# Editing a nanobody against an mRNA interferase

The surface this nanobody covers on an Actinomycetes mRNA interferase combines nonpolar side chains, an acidic loop and nearby arginines. Structures and effects on binding all come from computation, and none is measured.

Target: MRRGEIHLADLGDPVGDEQALARPVLVLSAQPWLDSRPPVVAVVPITRTPGESPTHVEIEPGGSGLAATSYAKCEDLRAISPERLGRHFGIADDVVMTRIELITKRLLGLS

Starting nanobody: QVQLQESGGGLVQAGGSLRLSCAASGNTFSTDVFGWYRQAPGKEREFVAAINWLDRTKYADSVKGRFTISRDNAKNTVYLQMNSLKPEDTAVYYCASILRDYWGQGTQVTVSS

The predicted pose of the binder on its target:
Amino acid sequence: MRRGEIHLADLGDPVGDEQALARPVLVLSAQPWLDSRPPVVAVVPITRTPGESPTHVEIEPGGSGLAATSYAKCEDLRAISPERLGRHFGIADDVVMTRIELITKRLLGLS
Amino acid sequence: QVQLQESGGGLVQAGGSLRLSCAASGNTFSTDVFGWYRQAPGKEREFVAAINWLDRTKYADSVKGRFTISRDNAKNTVYLQMNSLKPEDTAVYYCASILRDYWGQGTQVTVSS
Repeated sequence: MRRGEIHLADLGDPVGDEQALARPVLVLSAQPWLDSRPPVVAVVPITRTPGESPTHVEIEPGGSGLAATSYAKCEDLRAISPERLGRHFGIADDVVMTRIELITKRLLGLS
Repeated sequence: QVQLQESGGGLVQAGGSLRLSCAASGNTFSTDVFGWYRQAPGKEREFVAAINWLDRTKYADSVKGRFTISRDNAKNTVYLQMNSLKPEDTAVYYCASILRDYWGQGTQVTVSS
């Protein structure tokens, strides 16, 4: 598993149709942590719905493996068990990762 | 790539049961979400049930308590057990992946009164 990979994830709140059983997420945990067989990994949920929040980061189709323009919701950062990760879509590019890192640092009060 | 093939459809009397199968080929079965959808003549295709790789499930309200979705990773197969069938369950039933990027050919279920 590599930092920036985009996977399906079961986030544990199955309301509505089959979309509630899995949502795309971006893996944000540092690579050394990912390589340690960790009990949890930090992920950022992805939605197709454009948000009003400046904490959303746009992800285009392509290397991401997403079918349409999508949005990483950095304010919805959470830790999940790696066993909740499913189908691999692809990987976010460096521009997307830089934006997510900057927003996440601000949200956590780290710089 | 995933290829999906439904089977198990047929004619059944109201109150009867059928079990549908969806055989998946490809290498992502154990990490994806699969669902059943149905389309009656003149109607839009509608969601029936779905199951993820952790065996969590969702059902349409119209089938809750009567239908059960399950999966067998050893056989790469998803099942839909349909009990207490009603004429309004008559439709072509389709198996699909979560993104609806892979669909089966469909299997006809006909429930006679």

Numbering is sequential along each chain and follows no antibody scheme. Every edit is to the binder and is judged against the parent sequence, the best design so far.

## V to Q at position 33

What does a polar side chain do here in CDR1?

Result: The modelled interaction gets stronger, and this variant becomes the parent sequence. Valine only rests against target L21. Glutamine touches target A20 and L21 and hydrogen-bonds to the backbone of L21 and A22. These bonds probably outweigh those lost by binder Y37 and N52.

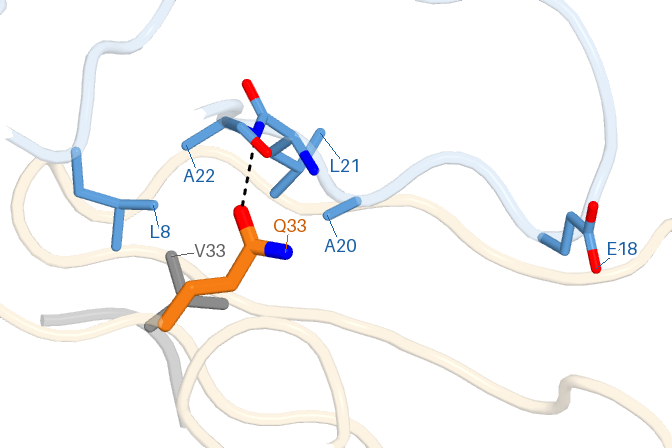
V to Q at position 33 near target A20, L21 and A22, with the old side chain gray, the new orange and the target blue. These views use one predicted model apiece and draw its polar contacts as dashes; the discussion ignores those that don't recur across predictions.

## D to I at position 32, I to A at position 98

What follows when CDR1 loses a charge and CDR3 loses bulk?

Result: The variant scores far below the parent sequence, with no reliable pose. Isoleucine cannot keep binder D32's salt bridge to target R87, and alanine shortens a side chain that lay against target R87 and F89. Either edit could be responsible.

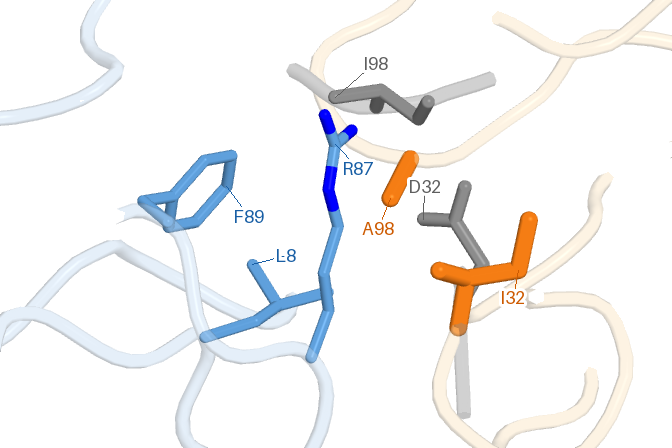
D to I at position 32 and I to A at position 98, with target R87 and F89.

## I to F at position 98

How does an aromatic ring fare in CDR3?

Result: It is predicted to weaken binding. The side chain leaves target R87 and F89 for L8, A22, R23 and P24, while binder Q33 loses its bond to the target L21 backbone. The ring may crowd its neighbors.

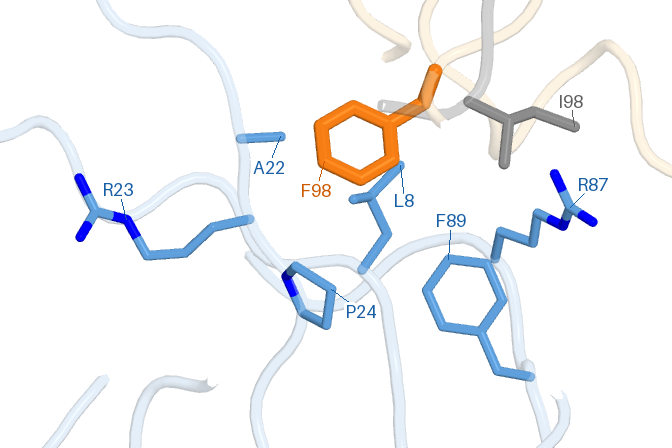
I to F at position 98, with target L8, A22, R23, P24, R87 and F89.

## W to F at position 53

Does ring size matter in CDR2?

Result: The variant scores about level with the parent sequence, which stays. Phenylalanine keeps tryptophan's contacts with target L8, A9, L85 and G86, trading D10 and A22 for R84. One ring seems to cover this patch adequately.

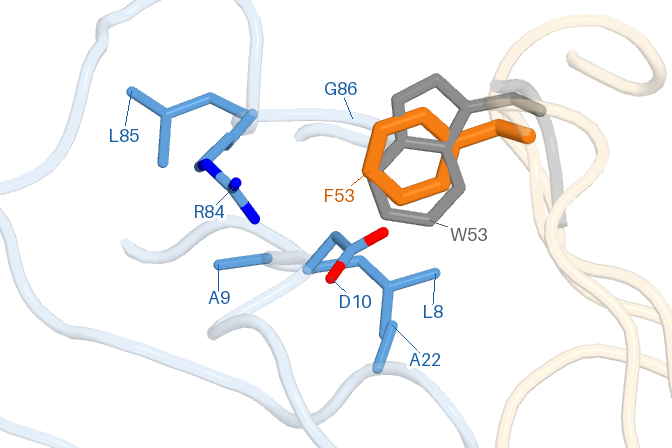
W to F at position 53, with target L8, A9, R84, L85 and G86.

## W to F at position 53, I to G at position 98

What if the same CDR2 edit accompanies a CDR3 glycine?

Result: The modelled interaction gets much stronger, and both edits carry forward. Binder F53 sits as in the previous variant, where it made little difference, which points to glycine. G98 only grazes target R87, but binder L99 now reaches target F89, and binder D101 switches its salt bridge from target R48 to R87. Removing the side chain may let CDR3 settle better.

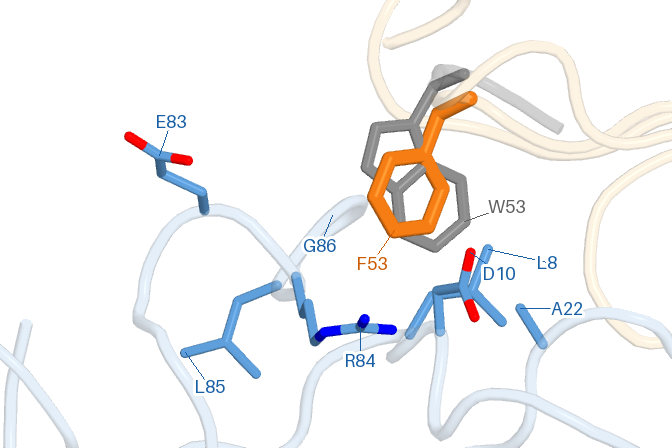
W to F at position 53, with target L8, R84, L85 and G86.

## T to V at position 31, L to E at position 54

How do a lost CDR1 hydroxyl and a new CDR2 acid combine?

Result: They are computed to be highly unfavorable, leaving the pose uncertain. Binder T31 lay against target G86 and shared a backbone hydrogen bond with R87. Binder L54 touched target D10, which could repel glutamate, but the edits cannot be separated.

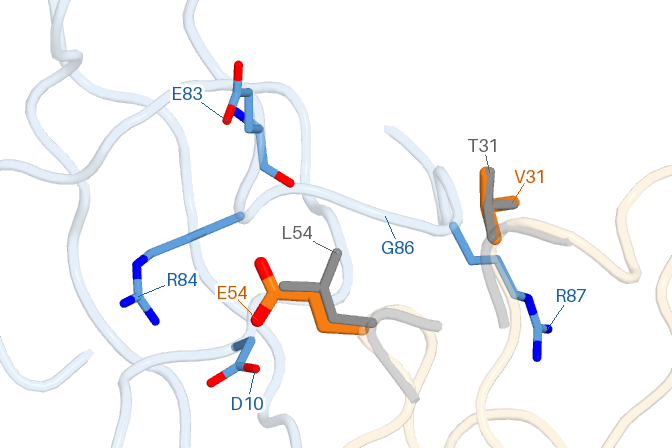
T to V at position 31 and L to E at position 54, overlaid on the parent sequence's pose near target D10, G86 and R87.

## D to F at position 55, Y to E at position 102

What happens when CDR2 loses an acid and CDR3 gains one?

Result: The pair is predicted to improve binding and joins the parent sequence. Where tyrosine only brushed target R87, glutamate forms a salt bridge, and binder D101 moves from R87 to target R48 and A67. Position 55 makes no lasting contact in either form. The added charge pairing is a plausible cause, though neither edit is tested alone.

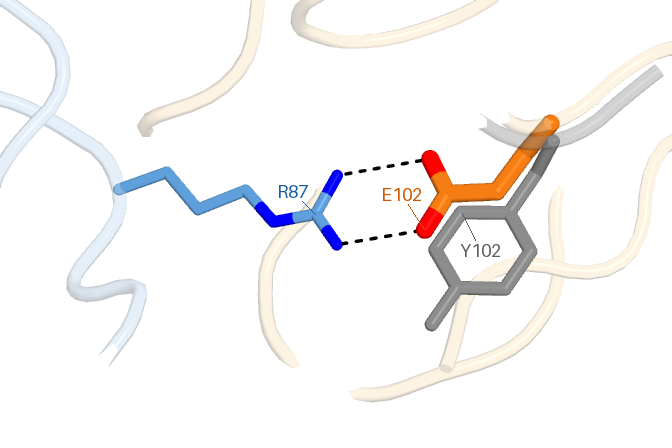
Y to E at position 102, with target R87.

## Q to E at position 33, R to D at position 100

What do further acids in CDR1 and CDR3 bring?

Result: The modelled interaction gets weaker. Binder E33 keeps glutamine's hydrogen bond to the target A22 backbone, but D100 loses arginine's salt bridge to target D17. Extra negative charge may suit the acidic loop poorly.

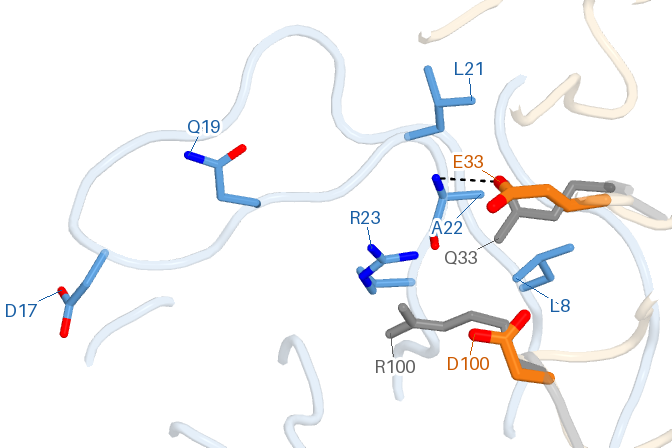
Q to E at position 33 and R to D at position 100, with target D17, L21 and A22.

## T to F at position 28, L to H at position 54

How do new rings in CDR1 and CDR2 fare?

Result: They are predicted to impair binding greatly, and no dependable pose emerges. Binder T28 sat against target R87, and binder L54 against target D10. Either ring might fit badly, but there are no trustworthy new contacts to tell.

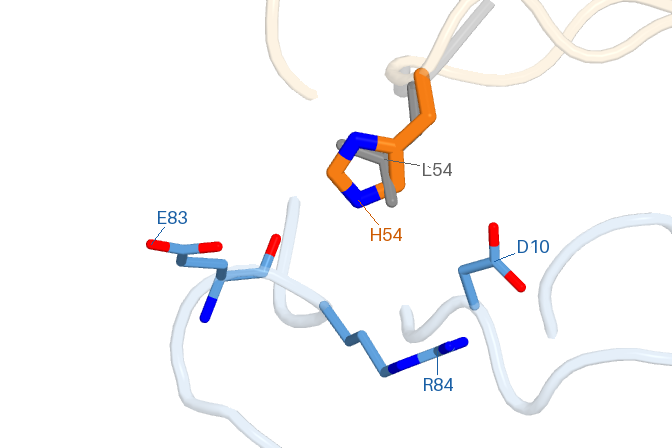
L to H at position 54, overlaid on the parent sequence's pose near target D10, E83 and R84.

## F to W at position 53

What does restoring the CDR2 tryptophan do?

Result: Predicted binding is essentially unchanged, so phenylalanine stays. Tryptophan adds contacts with target D10 and A22 and a hydrogen bond to the L85 backbone. Extra contacts do not necessarily make a better design.

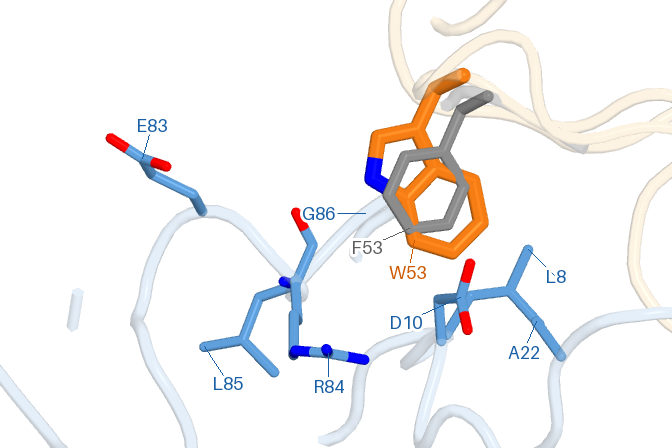
F to W at position 53, with target L8, D10, A22 and L85.

## D to H at position 32, L to F at position 54

What if the rings go at these CDR1 and CDR2 positions?

Result: The variant scores far below the parent sequence and has no convincing pose. Mostly neutral histidine is a poor substitute in binder D32's salt bridge to target R87, and phenylalanine adds bulk beside target D10. Both may contribute.

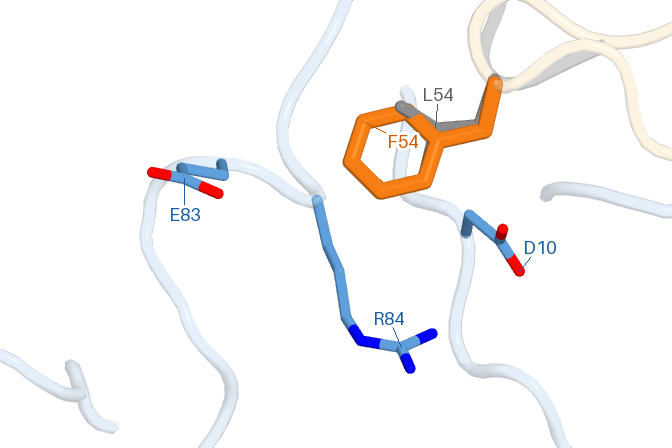
L to F at position 54, with target D10, E83 and R84.

## Q to I at position 33, K to R at position 58

How does a nonpolar CDR1 residue combine with a different CDR2 base?

Result: The modelled interaction gets much weaker. Binder I33 touches target L8 and L21 but cannot supply glutamine's hydrogen bond to A22. Binder R58 keeps lysine's contact with target L21 but loses E18, including a hydrogen bond to its backbone. Losing these backbone anchors probably matters, in unknown shares.

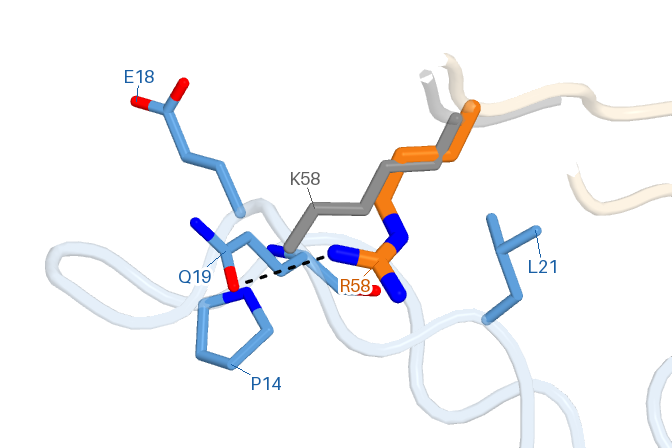
K to R at position 58, with target E18, Q19 and L21.

## G to I at position 98

What does the original CDR3 isoleucine do now?

Result: This single edit is predicted to weaken binding greatly. Glycine only grazed target R87, and isoleucine finds no stable contact. Binder Q33 loses target L8 and binder K58 loses target E18, although binder S97 gains a hydrogen bond to target R87. Bulk here seems to disturb the wider fit.

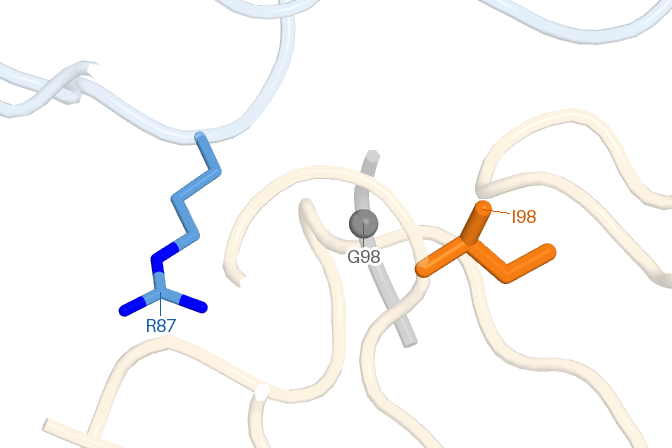
G to I at position 98, with target R87.

## R to L at position 100

What is the effect of a nonpolar side chain at this CDR3 position?

Result: It is computed to be unfavorable. Leucine loses arginine's salt bridge to target D17 and finds no lasting replacement. Together with the earlier aspartate, this suggests that positive charge is useful here.

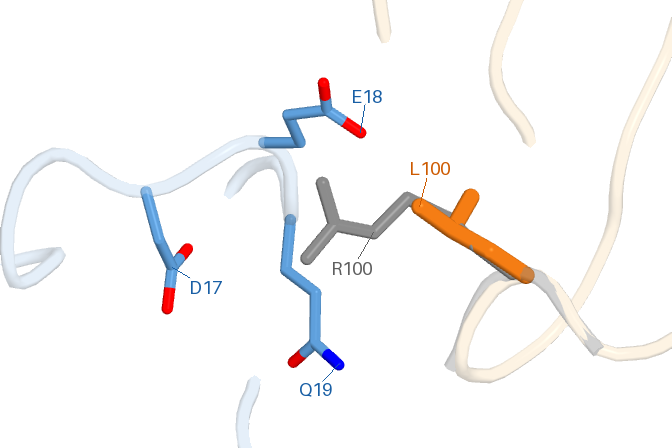
R to L at position 100, with target D17, E18 and Q19.

## T to A at position 31, L to I at position 54

How do two modest edits in CDR1 and CDR2 fare?

Result: They are predicted to impair binding severely, with no credible pose. Binder T31 met target G86 and R87, and binder L54 met target D10. Alanine could still make the backbone bond and isoleucine is leucine's size, so the contacts do not explain the drop.

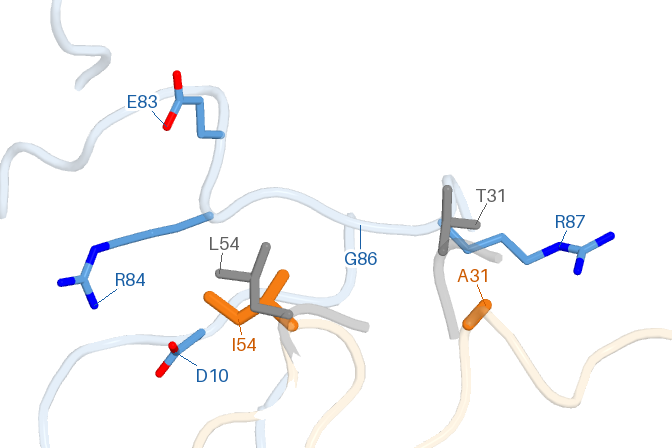
T to A at position 31 and L to I at position 54, overlaid on the parent sequence's pose near target D10, G86 and R87.

## I to T at position 51, L to V at position 54

What comes of shrinking two CDR2 side chains?

Result: The variant scores below the parent sequence. Binder position 51 loses its faint touch on target L21, while V54 still meets target D10. Binder R56 packs less against D10 and binder K58 loses target E18, suggesting that one or both edits shift the loop.

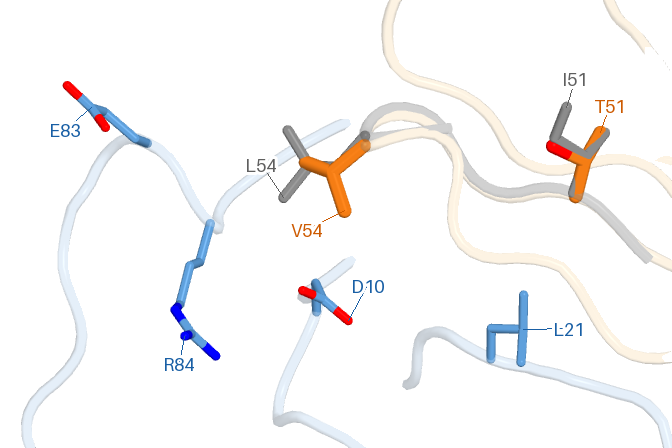
I to T at position 51 and L to V at position 54, with target D10 and L21.

## The best design

The best design carries Q33, F53, F55, G98 and E102. It scores far above the starting nanobody, and its interface is predicted with confidence.

Final nanobody: QVQLQESGGGLVQAGGSLRLSCAASGNTFSTDQFGWYRQAPGKEREFVAAINFLFRTKYADSVKGRFTISRDNAKNTVYLQMNSLKPEDTAVYYCASGLRDEWGQGTQVTVSS

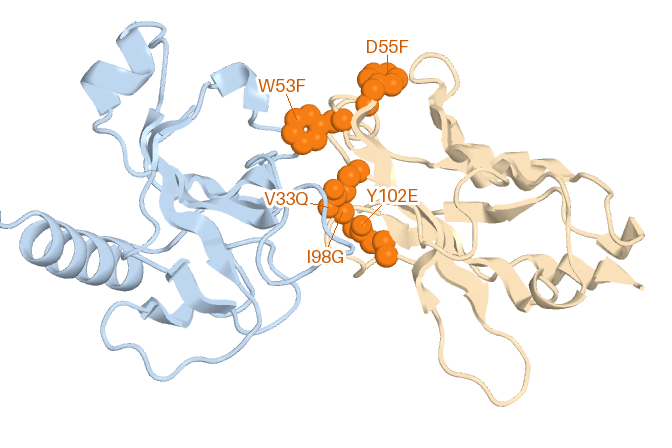
The whole final complex, with the target pale blue, the binder pale orange and side chains that differ from the start as orange spheres.

## What this target wants

The predictions favor matching charge locally. Binder acids D32 and E102 pair with target R87, and D101 with R48. Binder bases face the acidic loop, with R56 at target D10 and D13, and R100 at D17.

Between these charges, they favor a glutamine at binder position 33 that hydrogen-bonds to the target backbone, and an aromatic, F or W, at 53 over target L8, A9, L85 and G86. Binder L99 supplies nonpolar contact with target P24 and F89, while position 98 does best as glycine.

The predictions argue against bulk at 98 and against removing the positive charge at 100. Binder T28, T31, D32, I51, L54 and K58 are also safest kept, although each is edited only in a pair, so its individual importance remains uncertain.